The target is an ankyrin repeat domain-containing protein from Thiolapillus sp.

Target sequence: MNELKKLFEQAVVGTLPPDFDQWPLADDEGVSVAHVAAYYGRLPQDFDQWDMSNVYGRSVAHWAASRGHLPPDFDQWEITGAPGWTVAHEAAQNGNLPPEFDRWNLKDSSGWSVRNIYDLRNKNADKMKRK

Starting minibinder: SYLRRFRAAFEKYAPRLGGDDRAEAALEFYIFYVTTWREIAEAISLAPDPETKRRLRRDIERLLRIYREFVEQGKRVQRRARQ

Predicted complex (target, then binder):
Amino acid sequence: MNELKKLFEQAVVGTLPPDFDQWPLADDEGVSVAHVAAYYGRLPQDFDQWDMSNVYGRSVAHWAASRGHLPPDFDQWEITGAPGWTVAHEAAQNGNLPPEFDRWNLKDSSGWSVRNIYDLRNKNADKMKRK
Amino acid sequence: SYLRRFRAAFEKYAPRLGGDDRAEAALEFYIFYVTTWREIAEAISLAPDPETKRRLRRDIERLLRIYREFVEQGKRVQRRARQ
């Protein structure tokens, strides 16, 4: 409650202690300290709990991917979250794939490749100026 | 409501499942499904009261059922086109 809210605020601004390890600590919706830190780009370089999900099936990696905050060496593109997208599909829809991305044939739970998402987004670029 | 907009999208895209652009229509609706799912999940996080949270959780479950209906309709249309 107050303690978790304080930790979330520290995750937002990047002031969690250097040895902090309570990443899975979460609210009633399953939003963890790690999710918040991922969203704001505050995860430490050695963070590795990317596949933790909230109650709606969205992983820490999905939250980072949506905001463009995945680290440069991130390679767990195939992590899949509800309702069926991989982290790579999430990044593609939000325009956050790195320049060297090469997993274009990776398919989500519905059989759509990352290239399918990417190409449709580019076709609709003016329509997609807002989220 | 989220479900009203999603049902309207269903009615927009479903007729195209029998046509030449059916793959694009299917992908457009799928993206709308995933993004609507995300919007509802975020709204649950922001809801001030348990009753609103419960209503929105039911909306996610209904969203999934509507999406499955769309997929199944596409399969039926393709089977009939082959006969």

All structures here are computed, and every effect comes from a model's assessment of the predicted interface, not from measurement.

## Variant 1

Val34Arg is predicted to bind worse than the starting design. Val34, in the binder's second helix, rests on the target's loop residues Pro83 and Trp85. A long, charged side chain may be a poor partner for those rings, though the model cannot place this variant reliably.

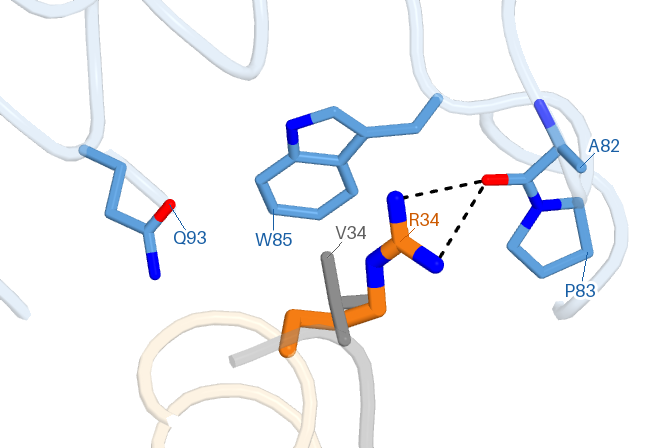
Val34Arg near the target's Pro83 and Trp85, with the old side chain gray, the new one orange and target residues blue. Only one of the repeated predictions is pictured each time, with dashes for its possible hydrogen bonds; only those that persist from model to model count as bonds in the text.

## Variant 2

With Ile31Ala/Arg38Ala/Ala41Leu, predicted affinity falls sharply. In the binder's second helix, Ile31 packs against the target's Ile117, Arg38 forms a salt bridge with its Glu90, and Ala41 lies on its Tyr56. The variant strips away a hydrophobic side chain and a charge while adding bulk beside the tyrosine. Any of these could matter, and the resulting pose is uncertain.

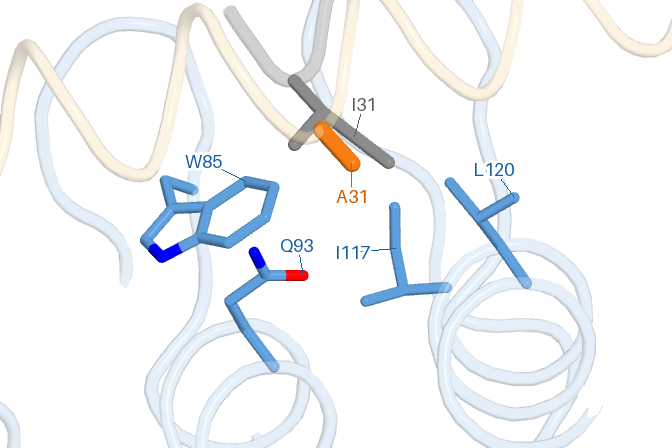
Ile31Ala beside the target's Trp85, Gln93, Ile117 and Leu120.

## Variant 3

The calculation disfavors Val34Tyr/Lys53Asn. Tyrosine puts a large ring where valine met the target's Pro83 and Trp85, while asparagine, in the binder's third helix, lacks the charge that paired Lys53 with the target's Glu29. No dependable complex emerges to show which change is responsible.

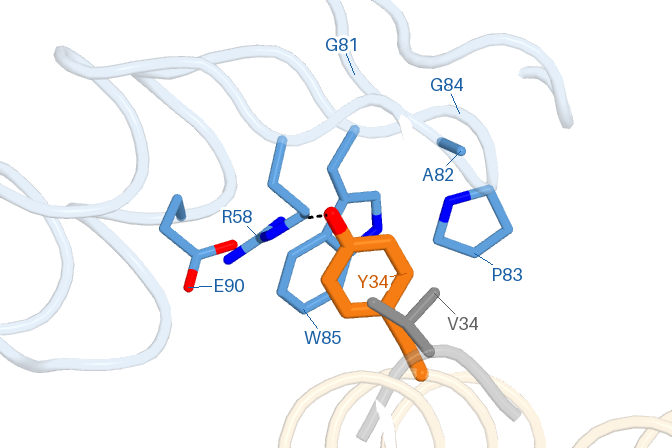
Val34Tyr with target residues including Pro83, Gly84 and Trp85.

## Variant 4

Predicted binding is weaker for Glu24Arg/Tyr33Phe/Arg57Glu, and the pose is doubtful. Two substitutions reverse a charge in a salt bridge: binder Glu24 pairs with target Lys123, and binder Arg57 with target Glu29. Repulsion is a reasonable suspicion, although binder Tyr33, which lies on the target's Pro83, also loses its hydroxyl.

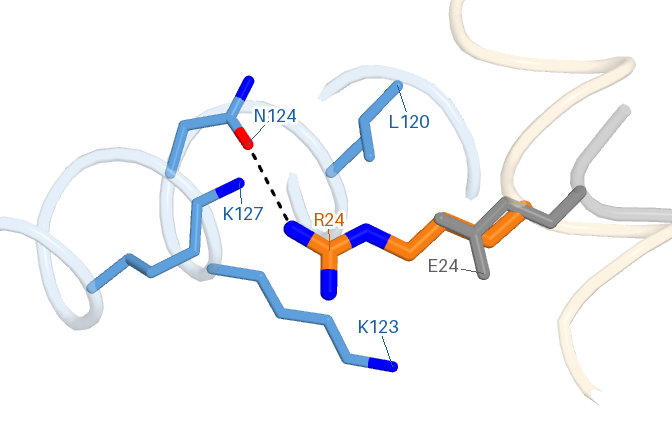
Glu24Arg near the target's Leu120, Lys123, Asn124 and Lys127.

## Variant 5

The modelled interface deteriorates badly with Leu27Val/Glu28Asp. Binder Leu27 reaches the target's Trp112, Asn116 and Leu120, and its neighbor Glu28 also touches Leu120. Both replacements are shorter and may fall short of that surface, and both are less suited to a helix. The model finds no convincing way to dock the variant.

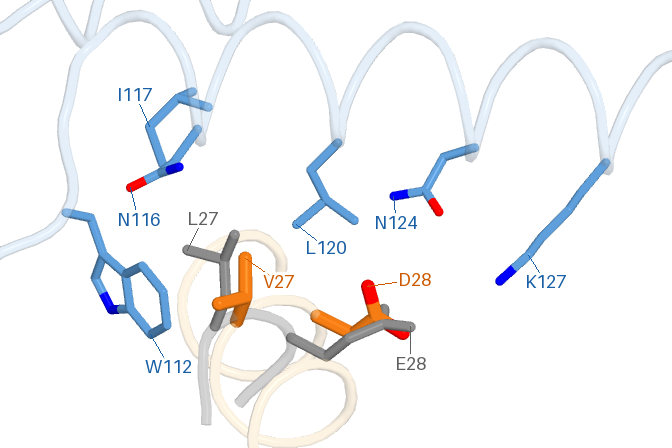
Leu27Val/Glu28Asp facing the target's Trp112, Asn116 and Leu120.

## Variant 6

Leu27Tyr/Tyr30Leu is predicted to bind much worse, with no trustworthy pose. Binder Tyr30 hydrogen-bonds to the target's Trp85 and Asp108 and also lies against Ser110 and Trp112. A leucine side chain cannot make those hydrogen bonds, and tyrosine may fit poorly in the space binder Leu27 occupies. The two effects cannot be separated.

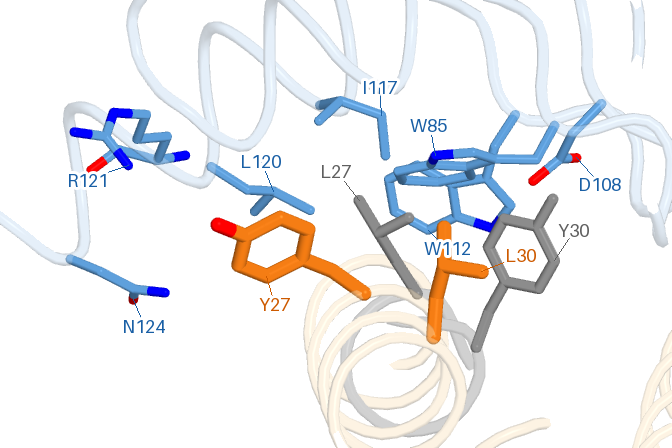
Leu27Tyr/Tyr30Leu among the target's Trp85, Asp108, Trp112 and Leu120.

## Variant 7

Ala26Asp/Glu28Leu/Lys53Leu causes a steep fall in predicted affinity. It puts a carboxylate where binder Ala26 touches the target's Trp112, removes one from beside the target's Leu120, and gives up the charge that pairs binder Lys53 with target Glu29. The binder's placement becomes uncertain, so no single cause stands out.

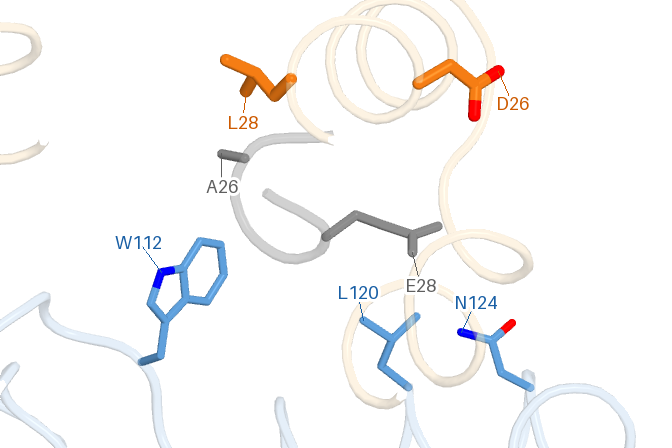
Glu28Leu and Ala26Asp, laid onto the earlier design's pose, near the target's Trp112, Leu120 and Asn124.

## Variant 8

On its own, Leu27Phe weakens predicted binding. Phenylalanine is hydrophobic too, but its rigid, flat ring may not settle against the target's Trp112, Asn116 and Leu120 as the branched leucine does. The pose is unreliable, yet this single substitution suggests that shape matters here as well as hydrophobicity.

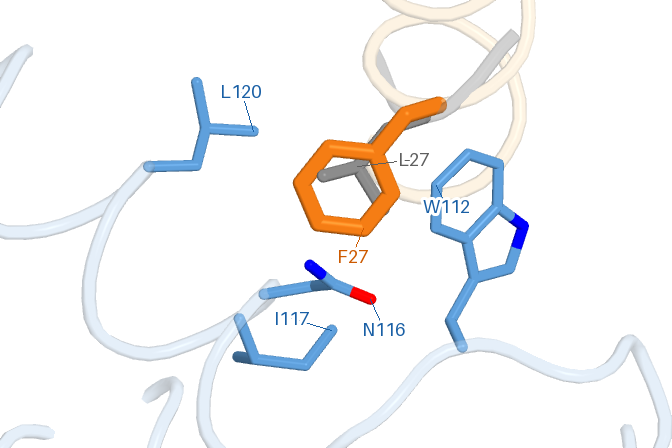
Leu27Phe beside the target's Trp112, Asn116, Ile117 and Leu120.

## Variant 9

Tyr33Gln/Ile44Leu is strongly disfavored by the calculation, which leaves the binding mode unresolved. Binder Tyr33 lies on the target's Pro83, and binder Ile44 on its Tyr56. Aromatic rings pack well against proline, so glutamine may give up a useful contact, but the altered branching at position 44 could also contribute.

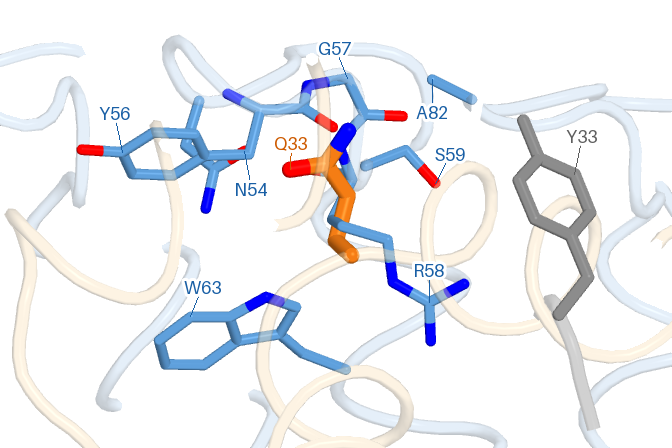
Tyr33Gln, laid onto the earlier design's pose, with target residues including Tyr56, Arg58 and Ala82.

## Variant 10

Val34His raises predicted affinity and becomes the best design so far. Histidine keeps valine's packing against the target's Pro83 and Trp85 and adds hydrogen bonds to the backbone of Gly84 and Trp85. A compact polar ring seems to suit this loop in a way that the longer arginine and tyrosine may not.

Elsewhere, binder Glu28 gains a hydrogen bond to target Asn124, and binder Ile31 and Ile44 reach target Gln93 and Glu29, respectively. Binder Tyr30 stops packing on target Trp85, and the salt bridge from binder Lys53 lapses.

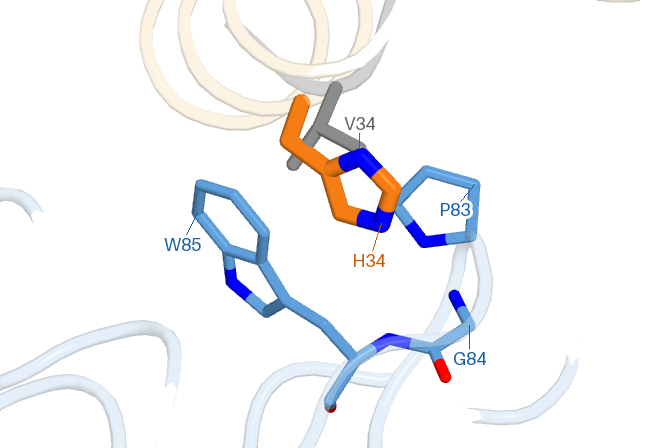
Val34His at the target's Pro83, Gly84 and Trp85.

## Variant 11

Added to the His34 design, Ile31Leu/Lys53Glu makes predicted binding far weaker and the pose uncertain. Binder Ile31 sits against the target's Gln93 and Ile117, where leucine would offer the same volume in a different shape. Binder Lys53 now only grazes the target's Glu29, but a glutamate there could still be repelled.

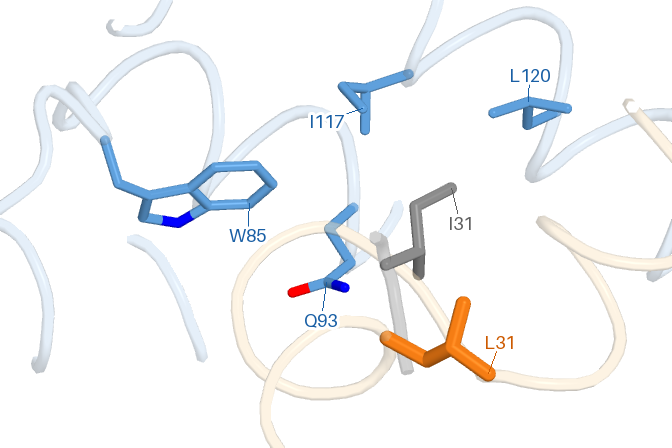
Ile31Leu near the target's Trp85, Gln93, Ile117 and Leu120.

## Variant 12

With Glu42Tyr/Ile60Glu, the modelled interface deteriorates greatly. Binder Glu42 has only marginal contact with the target's Tyr39, whereas Ile60, in the binder's third helix, packs on the target's Tyr56. Putting a charge into that hydrophobic contact may be costly, as may the bulky ring at 42, but the complex is too poorly defined to say.

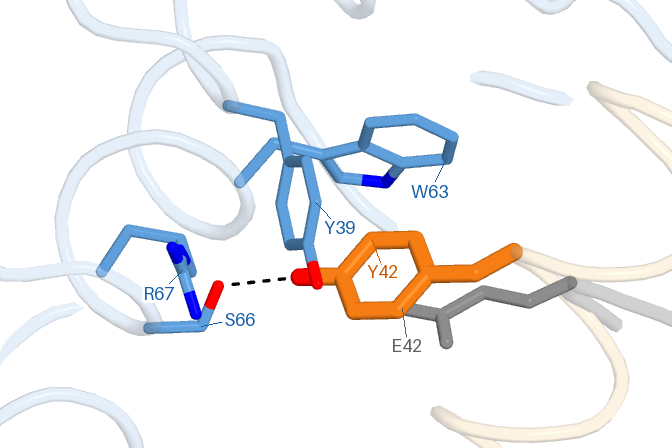
Glu42Tyr beside the target's Tyr39, Trp63, Ser66 and Arg67.

## Variant 13

Predicted affinity drops a long way for Glu24Arg/Ile31Met, and no credible pose remains. Binder Glu24 lies against the target's Leu120 and pairs with its Lys123, so arginine would again bring two positive charges together. Methionine replaces the branched isoleucine with a flexible chain at the target's Gln93 and Ile117. Every replacement of binder Ile31 has accompanied a large loss, though never in isolation.

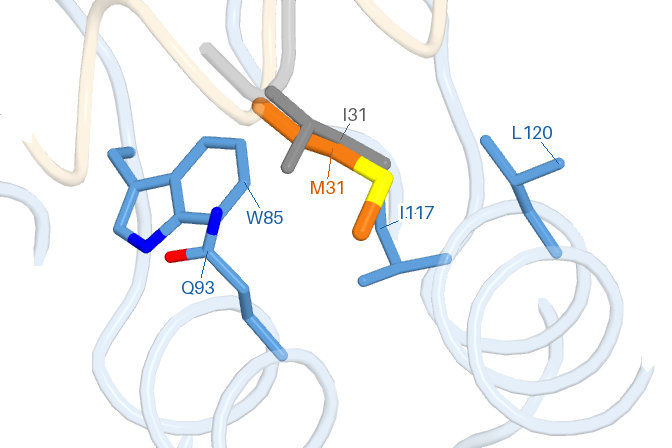
Ile31Met among the target's Trp85, Gln93, Ile117 and Leu120.

## Variant 14

Ala26Met/Arg38Asp is predicted to bind worse than the best design so far. Methionine at 26, like alanine, only brushes the target's Trp112. Binder Arg38 packed against the target's Arg58 and formed a salt bridge with Glu90, whereas aspartate sits close to Glu90 with the same charge, a likely source of the loss.

Binder Trp37 also shifts from the target's Ala82 and Pro83 to its Tyr56 and Arg58. Binder His34 loses its backbone hydrogen bond to target Trp85, although binder Tyr30 regains packing there.

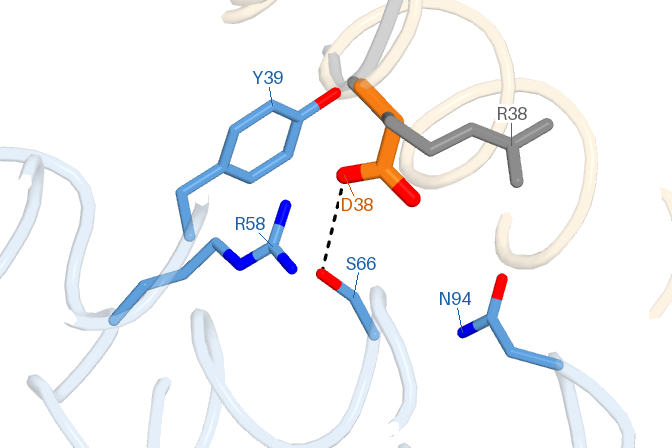
Arg38Asp, with the old binder laid onto the new pose, near the target's Tyr39, Arg58, Ser66 and Asn94.

## Variant 15

The calculation heavily disfavors Leu27Lys and cannot settle on a pose. Lysine brings a charge to the largely nonpolar patch formed by the target's Trp112, Asn116 and Leu120. Taken with the valine, tyrosine and phenylalanine variants, this suggests that the site prefers both the shape and the hydrophobicity of leucine.

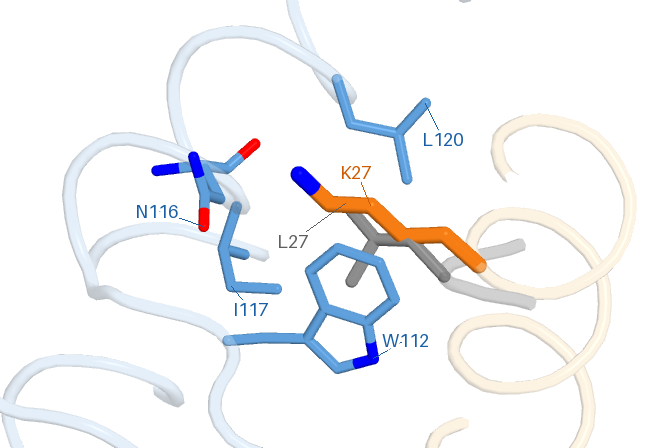
Leu27Lys facing the target's Trp112, Asn116, Ile117 and Leu120.

## Variant 16

Tyr33Leu lowers predicted affinity. Leucine is still hydrophobic but has no flat face to lay on the target's Pro83. Lost ring packing is plausible, though the uncertain pose cannot confirm it. The earlier phenylalanine variant kept a ring and also did worse, but it carried two charge reversals as well.

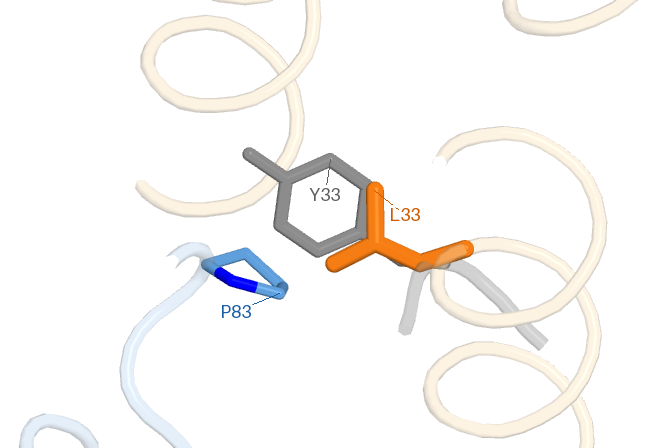
Tyr33Leu next to the target's Pro83.

## Variant 17

The modelled interface improves greatly with Trp37Tyr/Glu42Asp, and both substitutions are carried forward with His34. Tyrosine at 37 does what tryptophan did, hydrogen-bonding to the backbone of the target's Tyr56 and packing on Ala82 and Pro83. The visible change is at 42. Glutamate scarcely reached the target's Tyr39, but the shorter aspartate forms a salt bridge with Arg58 and both hydrogen-bonds to and packs against Trp63.

Binder Ser45 and Leu46 now meet target Trp63 and Tyr39, respectively, and binder Tyr30 packs on target Trp85 again. Hydrogen bonds from binder Glu28 to target Asn124 and from binder His34 to the target's Trp85 backbone disappear, as does binder Ile44's contact with target Glu29. Asp42 is the tempting explanation, but the smaller ring at 37 may help the helix settle, and neither was tried alone.

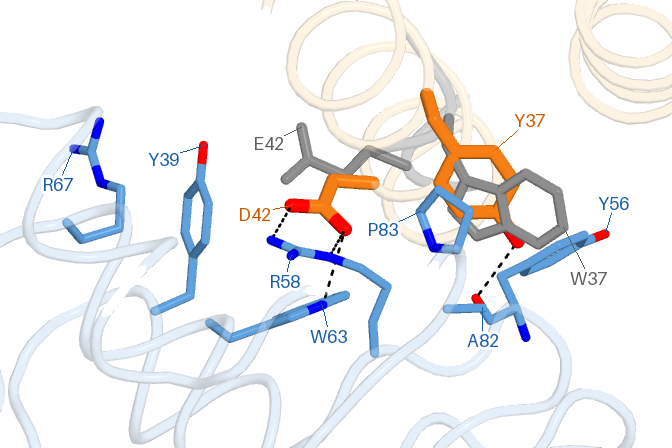
Trp37Tyr/Glu42Asp with the target's Tyr56, Arg58, Trp63, Ala82 and Pro83.

## Variant 18

Predicted binding is stronger again with Ala23Arg/Ala26Lys/Tyr30His, which becomes the best design so far. Binder Arg23 packs on the target's Trp112, which alanine hardly reached, and Lys26 makes a glancing contact with the same ring. Long, positively charged side chains often sit well against tryptophan.

Binder Tyr30 had packed on the target's Trp85, Asp108, Ser110 and Trp112, with hydrogen bonds to Asp108 and Ser110. Histidine packs only on Trp112 but hydrogen-bonds to Trp85 and Asp108, a polar role that the leucine tried earlier could not fill. Binder Thr35 loses contact with target Gln93. The gain belongs to the three substitutions together.

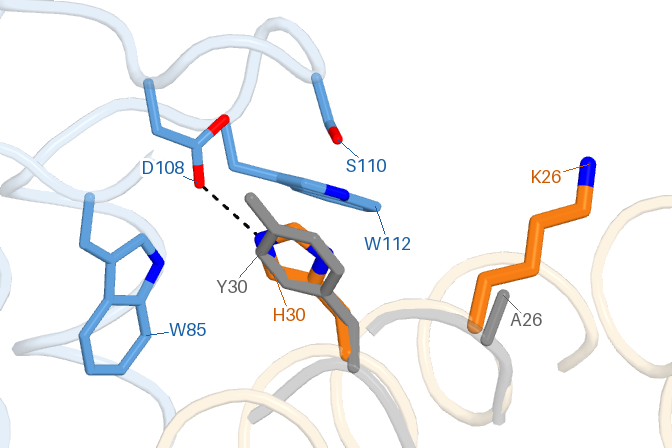
Tyr30His and Ala26Lys near the target's Trp85, Asp108, Ser110 and Trp112.

## Variant 19

Ser45His leaves predicted affinity essentially unchanged and is not kept. Binder Ser45 hydrogen-bonds to the target's Asn54 and touches its Trp63. Histidine instead packs on the target's Phe8 and Val31 and hydrogen-bonds to its Asp27, apparently trading one set of contacts for another of similar value.

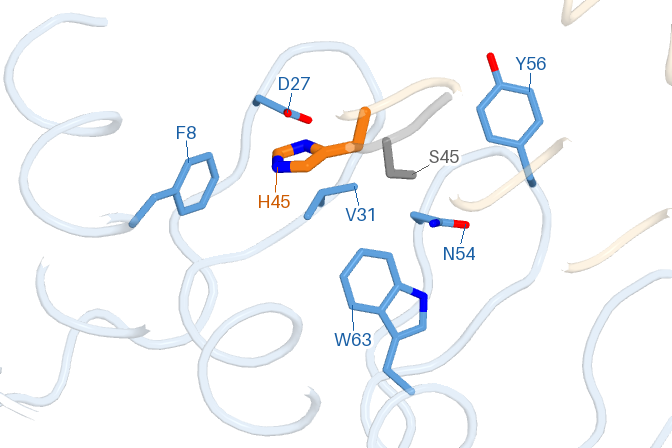
Ser45His among the target's Phe8, Asp27, Val31, Asn54 and Trp63.

## What the target wants

The best design overall is variant 18, carrying Ala23Arg/Ala26Lys/Tyr30His/Val34His/Trp37Tyr/Glu42Asp. It is predicted to bind far better than the starting design, and its interface is modelled with confidence.

Final sequence: SYLRRFRAAFEKYAPRLGGDDRREAKLEFHIFYHTTYREIADAISLAPDPETKRRLRRDIERLLRIYREFVEQGKRVQRRARQ

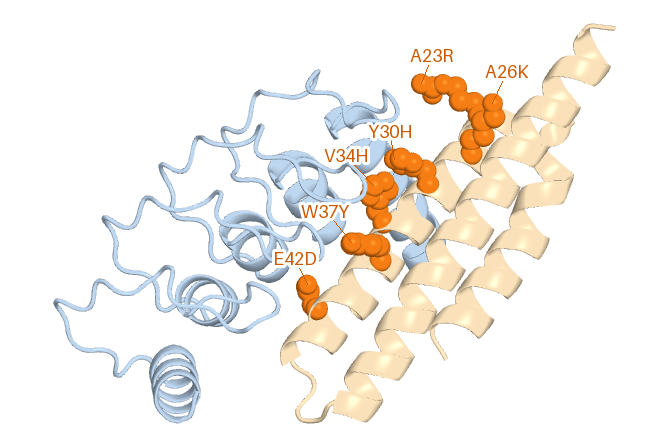
The final complex, with the target pale blue, the binder pale orange and the side chains that differ from the start as orange spheres.

The predictions favor a binder whose second helix carries most of the interface. Near one end, they favor leucine at 27 against the target's Trp112, Asn116 and Leu120, and isoleucine at 31 against its Trp85, Gln93, Ile117 and Leu120. Arginine at 23 adds packing on the target's Trp112.

In the middle, the preference is for rings. Binder His30 hydrogen-bonds to the target's Trp85 and Asp108, while binder Tyr33, His34 and Tyr37 gather around its Pro83. His34 is the only gain traced to a single substitution, although its backbone hydrogen bonds do not persist in the final model. Farther along, the favored design sets Asp42 against the target's Arg58 and Trp63 and covers the target's Tyr56 with Ala41, Ile44 and Ile60. Binder position 45 accepts serine or histidine.

The calculation also favors keeping charges complementary: binder Glu24 with target Lys123, binder Arg38 with target Glu90, and binder Lys53 and Arg57 with target Glu29. It argues against reversing those charges or replacing Ile31, though that evidence comes from combined substitutions. The clearest changes to avoid, each disfavored on its own, are phenylalanine or lysine at 27, leucine at 33 and arginine at 34.